Mutating a nanobody against a DUF192 domain-containing protein

The target is a DUF192 domain-containing protein from a Verrucomicrobiota bacterium, possibly just one domain of it: MISVFRKDGLPLVHNVEWGSGSWRRARGLIGAASLSTDHGLVLVPCRAIHTWFMRFSLDIIFFSHEGRVVRMAARVKPFRMVWGGWLAWGVMEMQSGWFPWAHLKEGDQLIFKSKEGKSC

The binder is a nanobody (VHH), which starts as: QVQLQESGGGLVQSGGSLRLSCAASRNILRRFDFGWYRQAPGNQRELVASITPIGIIYYVDSVKGRFTISRDIAENTVYLQMNSLNPEDTAVYYCKGSDPDEGTVIDYWGKGTQVTVSS

Predicted structure:
């Protein structure tokens, strides 16, 4: 599990799964009925996602290899394709409705802190 | 177009209270994320408090227990109640609205209101 912060220490999401395997990247959140508040999934490397067969809307943040926010896409409905841009390296996905968008803007630097290490 | 206008700033003695208001030009409080930011001279603009459309509230540690964010959806207004003010709270306070429209997030800023706390 990973926590995600803005560079200045502002907490954004506390319970983030880090997904770097090809199976996890292909699956994402497909088949999940819901995802709890304050939970997210990071997929790396990833420049695009689809929401085919999703059961809920997603809040999506694409970031560069350095962790800089390159695209924010809120309330993405099922059955969509979202391109993060060619500067995107990873994506964080959350269920829509709880993320405090007032805390974040394009260009902000994200900091990822591991509570328990996994290879990324 | 969405416009945000802050009011309620002014000069207050240390230990005093002020209530800031952020009036929205449209009925948007159920959709937008709102935040109060402040900027003291020579410093970067920093988040103070925020509220999401479903009512999840955040406060920065330095104002917890002293400031309260709230909203009146019928009046299209977000409030920041500031109690136990001290000179370190002196800043221009800005209202930020973030519109999480599908596939994008659009930010709106108010013009700011000055809060000055004298010792």
């Amino acid at each position: 599990m990973i926590s995600v912060f803005r560079k200045d220490g502002l907490p954004l999401v506390h319970n983030v799964e880090w997904g770097s395997g090809s199976w996890r990247r292909a699956r994402g959140l497909i088949g999940a009925a819901s995802l709890s508040t304050d939970h997210g999934l990071v997929l790396v490397p990833c420049r695009a996602i689809h929401t085919w067969f999703m059961r809920f809307s997603l809040d999506i943040i694409f970031f560069s290899h350095e962790g800089r926010v390159v695209r924010m896409a809120a309330r993405v409905k099922p059955f969509r394709m979202v391109w993060g841009g060619w500067l995107a390296w990873g994506v964080m996905e959350m269920q829509s409705g709880w993320f405090p968008w007032a805390h974040l803007k394009e260009g902000d630097q994200l900091i990822f802190k591991s509570k328990e290490g996994k290879s990324c | 177009q969405v416009q945000l206008q802050e009011s309620g700033g002014g000069l207050v003695q240390s230990g005093g209270s002020l209530r800031l208001s952020c009036a929205a030009s449209r009925n948007i409080l159920r959709r937008f994320d709102f935040g109060w930011y402040r900027q003291a001279p020579g410093n970067q603009r920093e988040l103070v408090a925020s509220i999401t459309p479903i009512g999840i509230i955040y406060y920065v540690d330095s104002v917890k227990g002293r400031f309260t964010i709230s909203r009146d959806i019928a009046e299209n207004t977000v409030y920041l109640q500031m109690n136990s003010l001290n000179p370190e709270d002196t800043a221009v306070y800005y209202c930020k609205g973030s519109d999480p429209d599908e596939g994008t997030v659009i930010d709106y800023w108010g013009k700011g209101t000055q809060v000055t706390v004298s010792s």

Residues are numbered sequentially along each chain, not by an antibody scheme. All structures and binding effects here are computed, not measured.

The site centers on the target's helical W101, A102 and H103, which follow a loop carrying G97, W98 and P100. The nanobody meets this stretch with CDR1, CDR2, the framework and part of CDR3, and also reaches the target's L10. The rest of CDR3 lies along the target's strand at R71 and M72 and the adjoining loop, which bears A74 and the positively charged R75, K77 and R80.

Trial 1 makes P100E + D101L + G103N in CDR3. The binder's P100 packs against the target's R75 and W101, its D101 grazes target A74, and its G103 makes backbone hydrogen bonds to target R71 and A74. The variant is a far poorer predicted binder than the start and has no reliable pose. Proline restricts a backbone while glycine permits unusual angles, so replacing both may distort the loop, though no single mutation can be blamed.

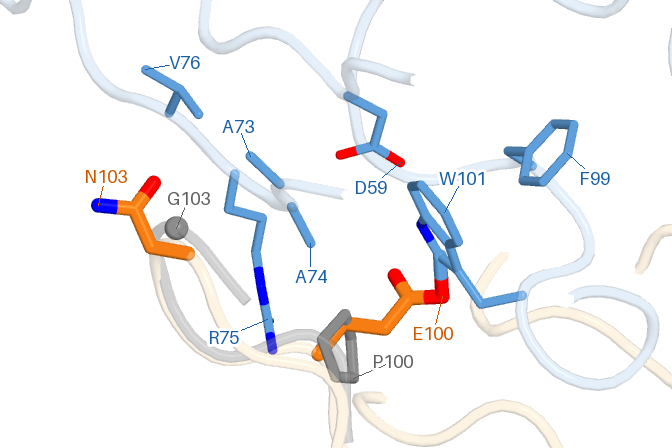
P100E and G103N near target A74, R75 and W101, with old side chains gray, new ones orange and target residues blue. Dashes in these pictures mark polar contacts in a single prediction; the text counts only contacts that most of the models share.

Trial 2 makes I28V + D33S in CDR1, together with P53S in CDR2. The binder's I28 and P53 have no lasting target contact, while D33 packs against target P100, W101 and A102 and hydrogen bonds to the W101 backbone. This combination comes out ahead in the prediction and becomes the best design so far.

The new S33 still touches target W101 and bonds to the A102 backbone, S53 bonds to the target's G97 backbone, and V28 makes no steady contact. In CDR3, S98 now touches target A102, T104 pairs its backbone with target A74, and E102 trades a bond to the target's K77 backbone for a salt bridge with that lysine. Serine can donate a hydrogen bond in a tight space without burying a charge, which may explain the gain, but the mutations are not tested separately.

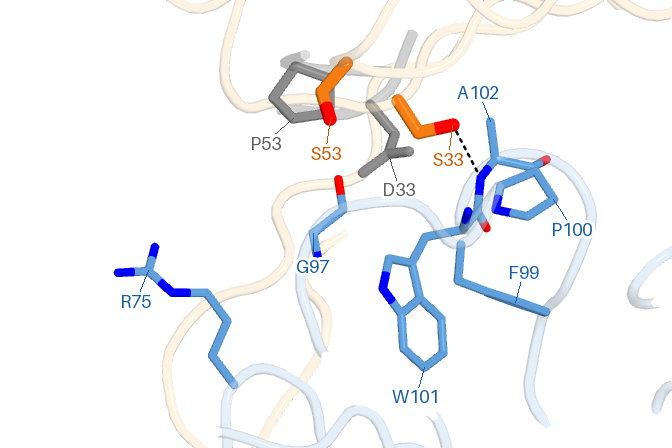
D33S and P53S near target G97, P100, W101 and A102.

Trial 3 makes I106T at a CDR3 position with no steady target contact. It is expected to be a weaker binder than the best design so far. Threonine makes no contact either, but the backbone bond between binder T104 and target A74 disappears. The isoleucine may help hold CDR3 in shape.

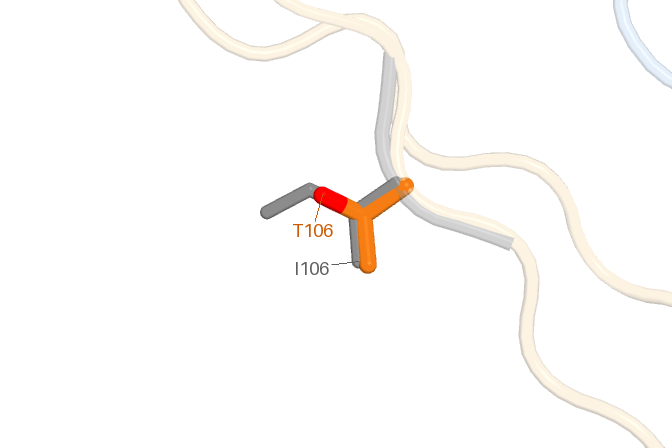
I106T, with no target residue close enough to be drawn.

Trial 4 makes I54S in CDR2, where the isoleucine rests on the target's W98. The mutation is computed to be unfavorable. Serine only brushes target G97 and W98, and is probably too small and polar to cover the tryptophan ring.

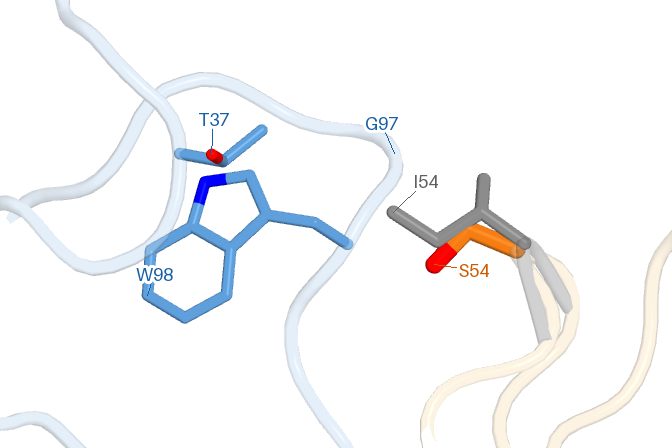
I54S near target G97 and W98.

Trial 5 makes F34Q + G35W + S53G. The binder's F34 and G35 in CDR1 lightly touch target A102, and S53 bonds to the target's G97 backbone. The result falls far behind in the prediction, with no dependable placement on the target. Tryptophan may not fit where glycine sat, F34 may be needed in the nanobody's core, and glycine lacks the hydroxyl of S53. Any of these could contribute.

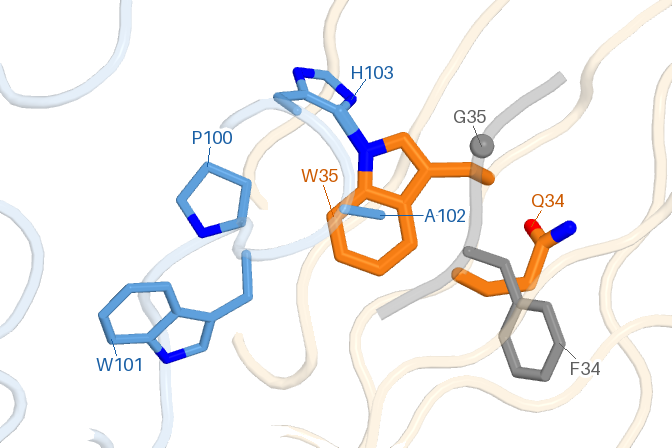
G35W and F34Q near target W101, A102 and H103.

Trial 6 makes S33L + Y58S + P100R. The binder's S33 touches target W101 and bonds to the A102 backbone, Y58 in CDR2 lies against target L10, P11 and H103, and binder P100 against target R75 and W101. A much weaker binder is expected, and the pose is uncertain. Plausible costs include crowding at position 33, losing a broad aromatic surface, and placing an arginine beside the target's R75.

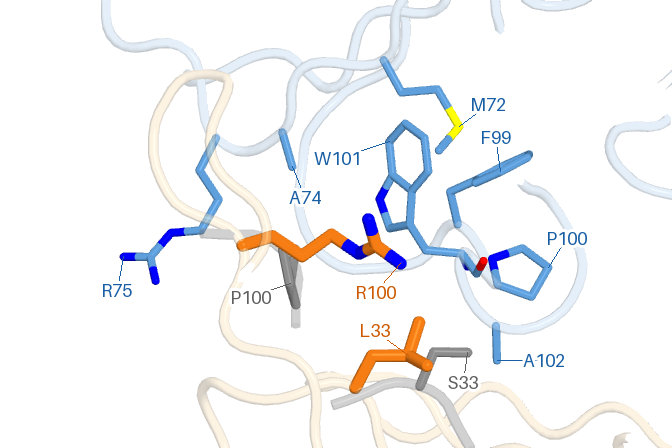
S33L and P100R near target R75, W101 and A102.

Trial 7 makes S33M + Y58G + E102R. Besides the same S33 and Y58 contacts, this involves the binder's E102, which forms salt bridges with target K77 and R80. These mutations are computed to be strongly unfavorable and leave no trustworthy pose. Reversing the charge should turn attraction into repulsion, although the longer side chain at 33 or the missing ring at 58 could matter as much.

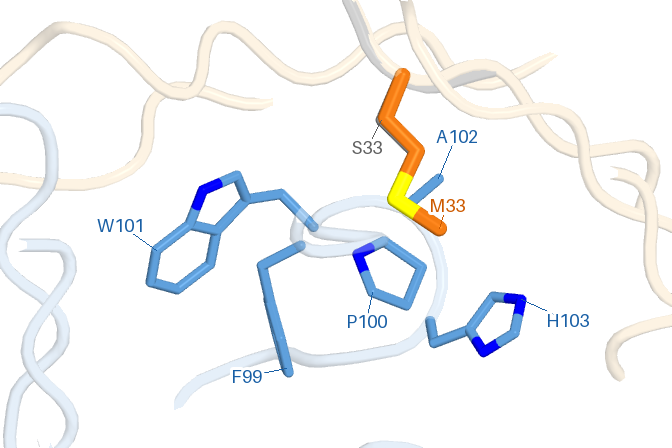
S33M near target P100, W101 and A102, with the variant laid onto the earlier design's pose.

Trial 8 makes I54M, again at the binder residue resting on target W98. It gives a far poorer predicted binder. Methionine packs against both target G97 and W98, while binder S98 loses touch with target A102. These contacts hardly explain so large a drop. Taken with I54S, the result suggests that isoleucine's compact, branched shape matters as well as its hydrophobicity.

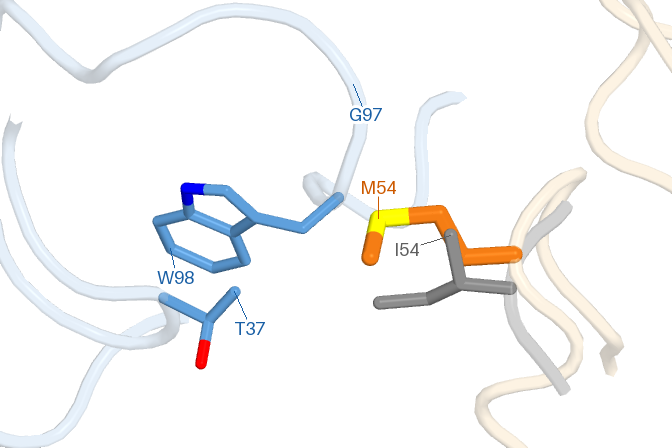
I54M near target G97 and W98.

Trial 9 makes F34L + G35A + S50R. The binder's F34 and G35 skim target A102, and S50 in CDR2 hydrogen bonds to target H103. The variant comes out far behind in the prediction and cannot be placed with confidence. Arginine may be too long for the space beside the histidine, but the CDR1 mutations could also disturb the fit.

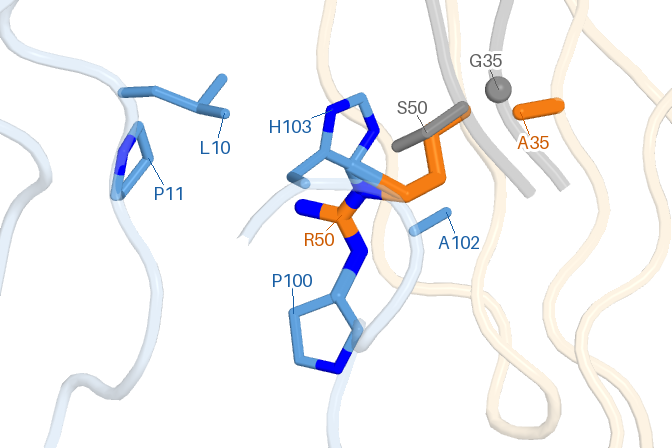
S50R and G35A near target L10, A102 and H103.

Trial 10 makes T52F in CDR2, where the threonine sits against the target's P100. This is expected to be a much weaker binder, and no clear pose emerges. Aromatic rings often pack well on proline, but this spot probably has room only for a small side chain.

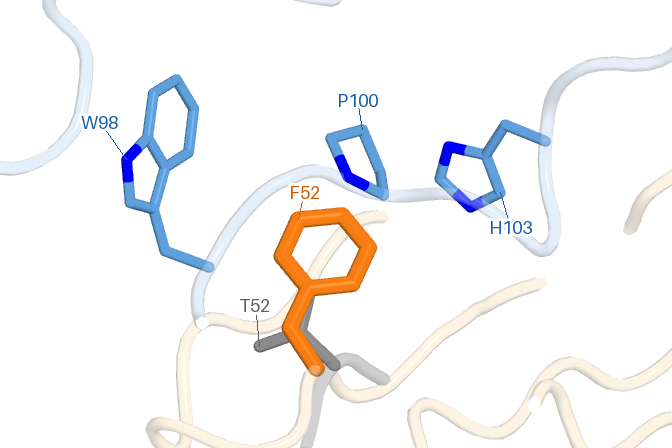
T52F near target W98, P100 and H103.

Trial 11 makes F34Y + T52F + S98Y. The binder's F34 grazes target A102 and T52 touches target P100, while S98 in CDR3 lies against target W101 and A102 and bonds to the W101 backbone. The set is computed to be highly unfavorable, again without a reliable pose. T52F does this alone, so little can be learned about either tyrosine.

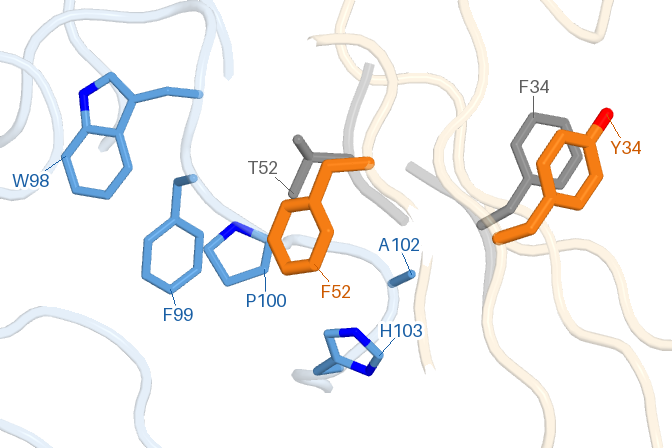
T52F and F34Y near target W98, P100 and A102.

Trial 12 makes S98T, at the binder serine nestled against target W101 and A102. The variant is a much poorer predicted binder, with no settled position on the target. Threonine keeps the hydroxyl and adds only a methyl group, which suggests a very tight fit or a loop conformation that disfavors branching.

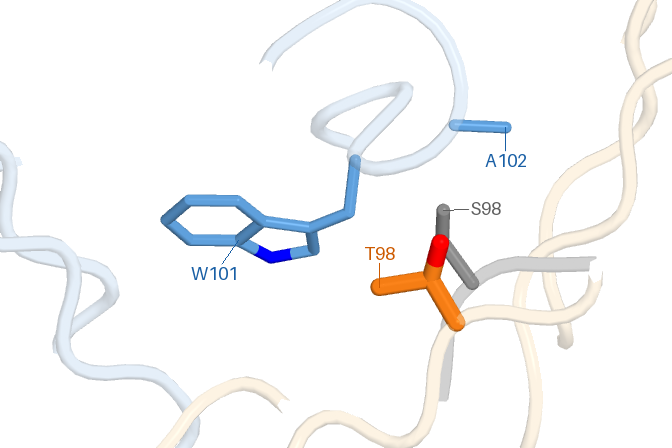
S98T near target W101 and A102.

Trial 13 makes S33G + G103Y + T104M. The binder's S33 contacts target W101 and A102, and both G103 and T104 pair their backbones with target A74. This design comes out behind in the prediction.

G33 now barely reaches target A102, the Y103 backbone bonds to target R71, and M104 only skims target M72. The backbone pairing with target A74 passes to binder D101 and E102, and E102 loses its salt bridge to target K77. Binder Y58 leaves target L10 and gains contact with target P100. CDR3 appears to slip along the target, and this shift or the lost serine may account for the decline.

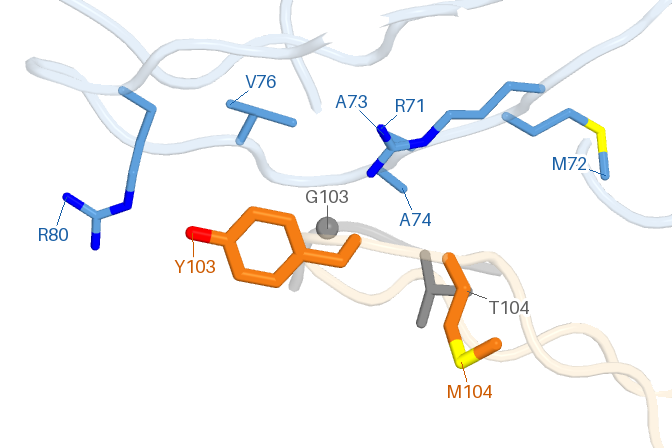
G103Y and T104M near target R71, M72 and A74.

Trial 14 makes D107S in CDR3, where the aspartate only just touches the target's L104 and K105. The variant is a better predicted binder and becomes the best design so far, carrying D107S along with the trial 2 mutations. S107 has no steady target contact, and binder S98 stops packing on target A102, so the contacts do not explain the gain. Removing a poorly paired charge at the edge of the interface is one possibility.

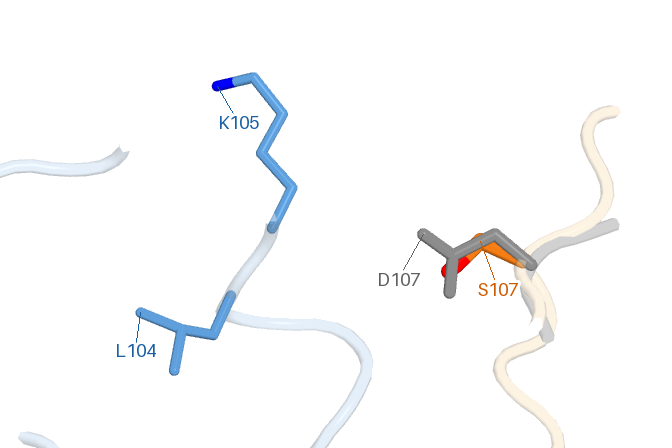
D107S near target L104 and K105.

Trial 15 makes P100E + E102M + T104V in CDR3. The binder's P100 lies against target R75 and W101, E102 pairs with target K77 and R80, and T104 bonds through its backbone to target A74. Binding is expected to be much weaker than for the new best design so far, and the pose is unresolved. A glutamate at 100 may be unable to make up for losing both the proline and the salt bridges at 102.

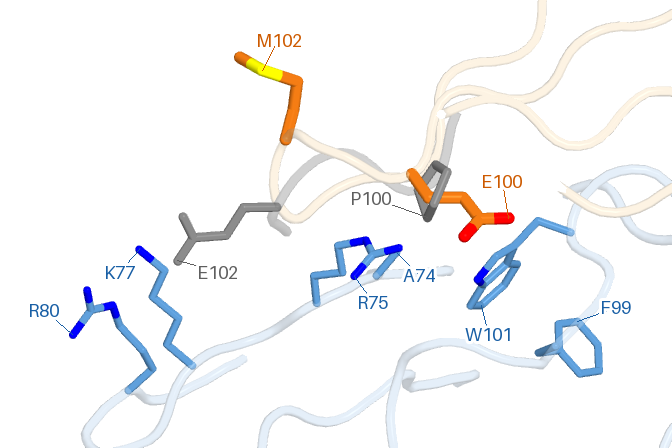
P100E and E102M near target R75, K77, R80 and W101.

Trial 16 makes S33N + Y58H + D101E. The binder's S33 now bonds to the backbone of both target W101 and A102, Y58 covers target L10, P11 and H103, and D101 grazes target A74. Although each mutation looks conservative, together they fall far behind in the prediction and yield no convincing pose. Asparagine may fit less well than serine, and histidine offers less nonpolar surface than tyrosine, but their effects cannot be separated.

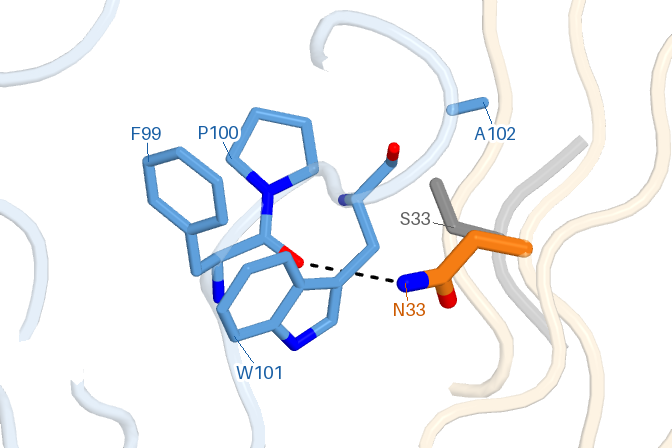
S33N near target P100, W101 and A102.

Trial 17 makes K96M in CDR3, where the lysine packs against target A102 and hydrogen bonds to its backbone. The mutation is computed to be very unfavorable. Methionine keeps the packing but not the bond. Binder S98 gains a bond to the target's W101 backbone, while T104 loses its bond to target A74. With a similar shape failing to substitute, the lysine's charged amino group is probably what counts.

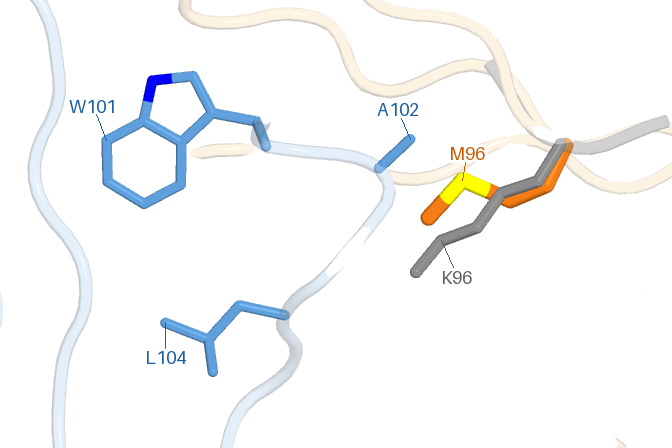
K96M near target W101, A102 and L104.

Trial 18 makes V105W in CDR3, where the valine sits against the target's M72 and W101. The outcome is a far poorer predicted binder whose placement is uncertain. Valine probably fills this hydrophobic niche already, leaving no room for an indole ring.

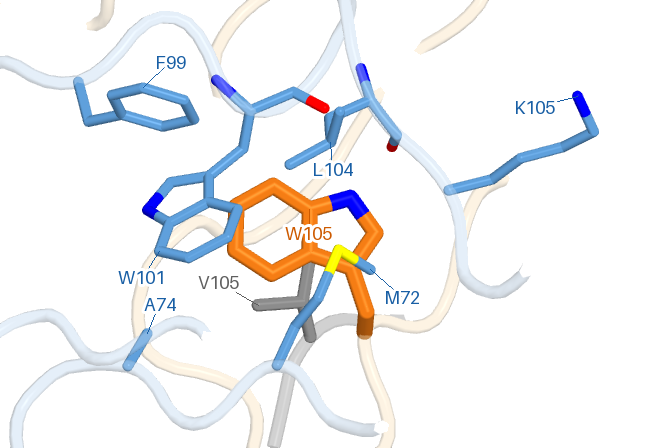
V105W near target M72 and W101, with the variant laid onto the earlier design's pose.

The best design overall is that of trial 14, with I28V + D33S + P53S + D107S. It is a far better predicted binder than the start, though its modelled interface is only moderately confident and leaves binder R31 close to the like-charged target R75.

Its sequence is: QVQLQESGGGLVQSGGSLRLSCAASRNVLRRFSFGWYRQAPGNQRELVASITSIGIIYYVDSVKGRFTISRDIAENTVYLQMNSLNPEDTAVYYCKGSDPDEGTVISYWGKGTQVTVSS

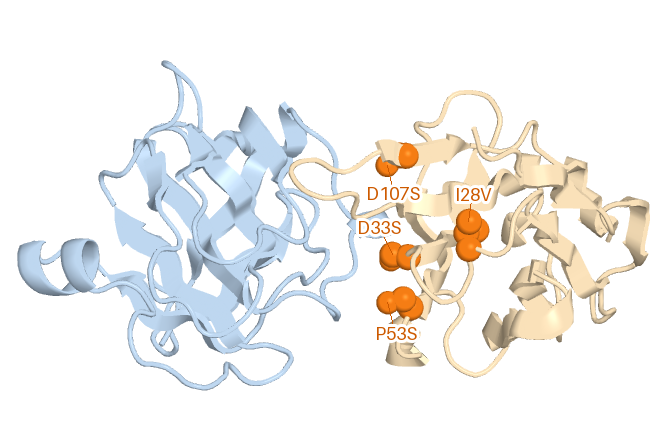
The whole final complex, with the target pale blue, the binder pale orange and side chains that differ from the start as orange spheres.

The predictions favor a binder that fits closely around the target's W101, A102 and H103. Binder S33, Y37 and K96 hydrogen bond to the backbone there, and S50 to the histidine. Single mutations most clearly support lysine at binder position 96, serine at 98, and compact side chains at 52 against target P100 and at 105 against target M72 and W101. They also favor isoleucine at 54 on target W98 and at 106 for likely loop support, and serine over aspartate at 107.

Evidence from combined mutations is less certain, but favors serines at binder positions 33 and 53, tyrosine at 58 over target L10, P11 and H103, proline at 100 against target R75 and W101, and glutamate at 102 facing target K77 and R80. Binder G103 and T104 are worth keeping for their backbone pairing with target A74. The things to avoid are extra bulk at the snug positions, loss of the polar groups that reach the target's backbone, positive charge facing its basic loop, and changes likely to shift CDR3 along the target.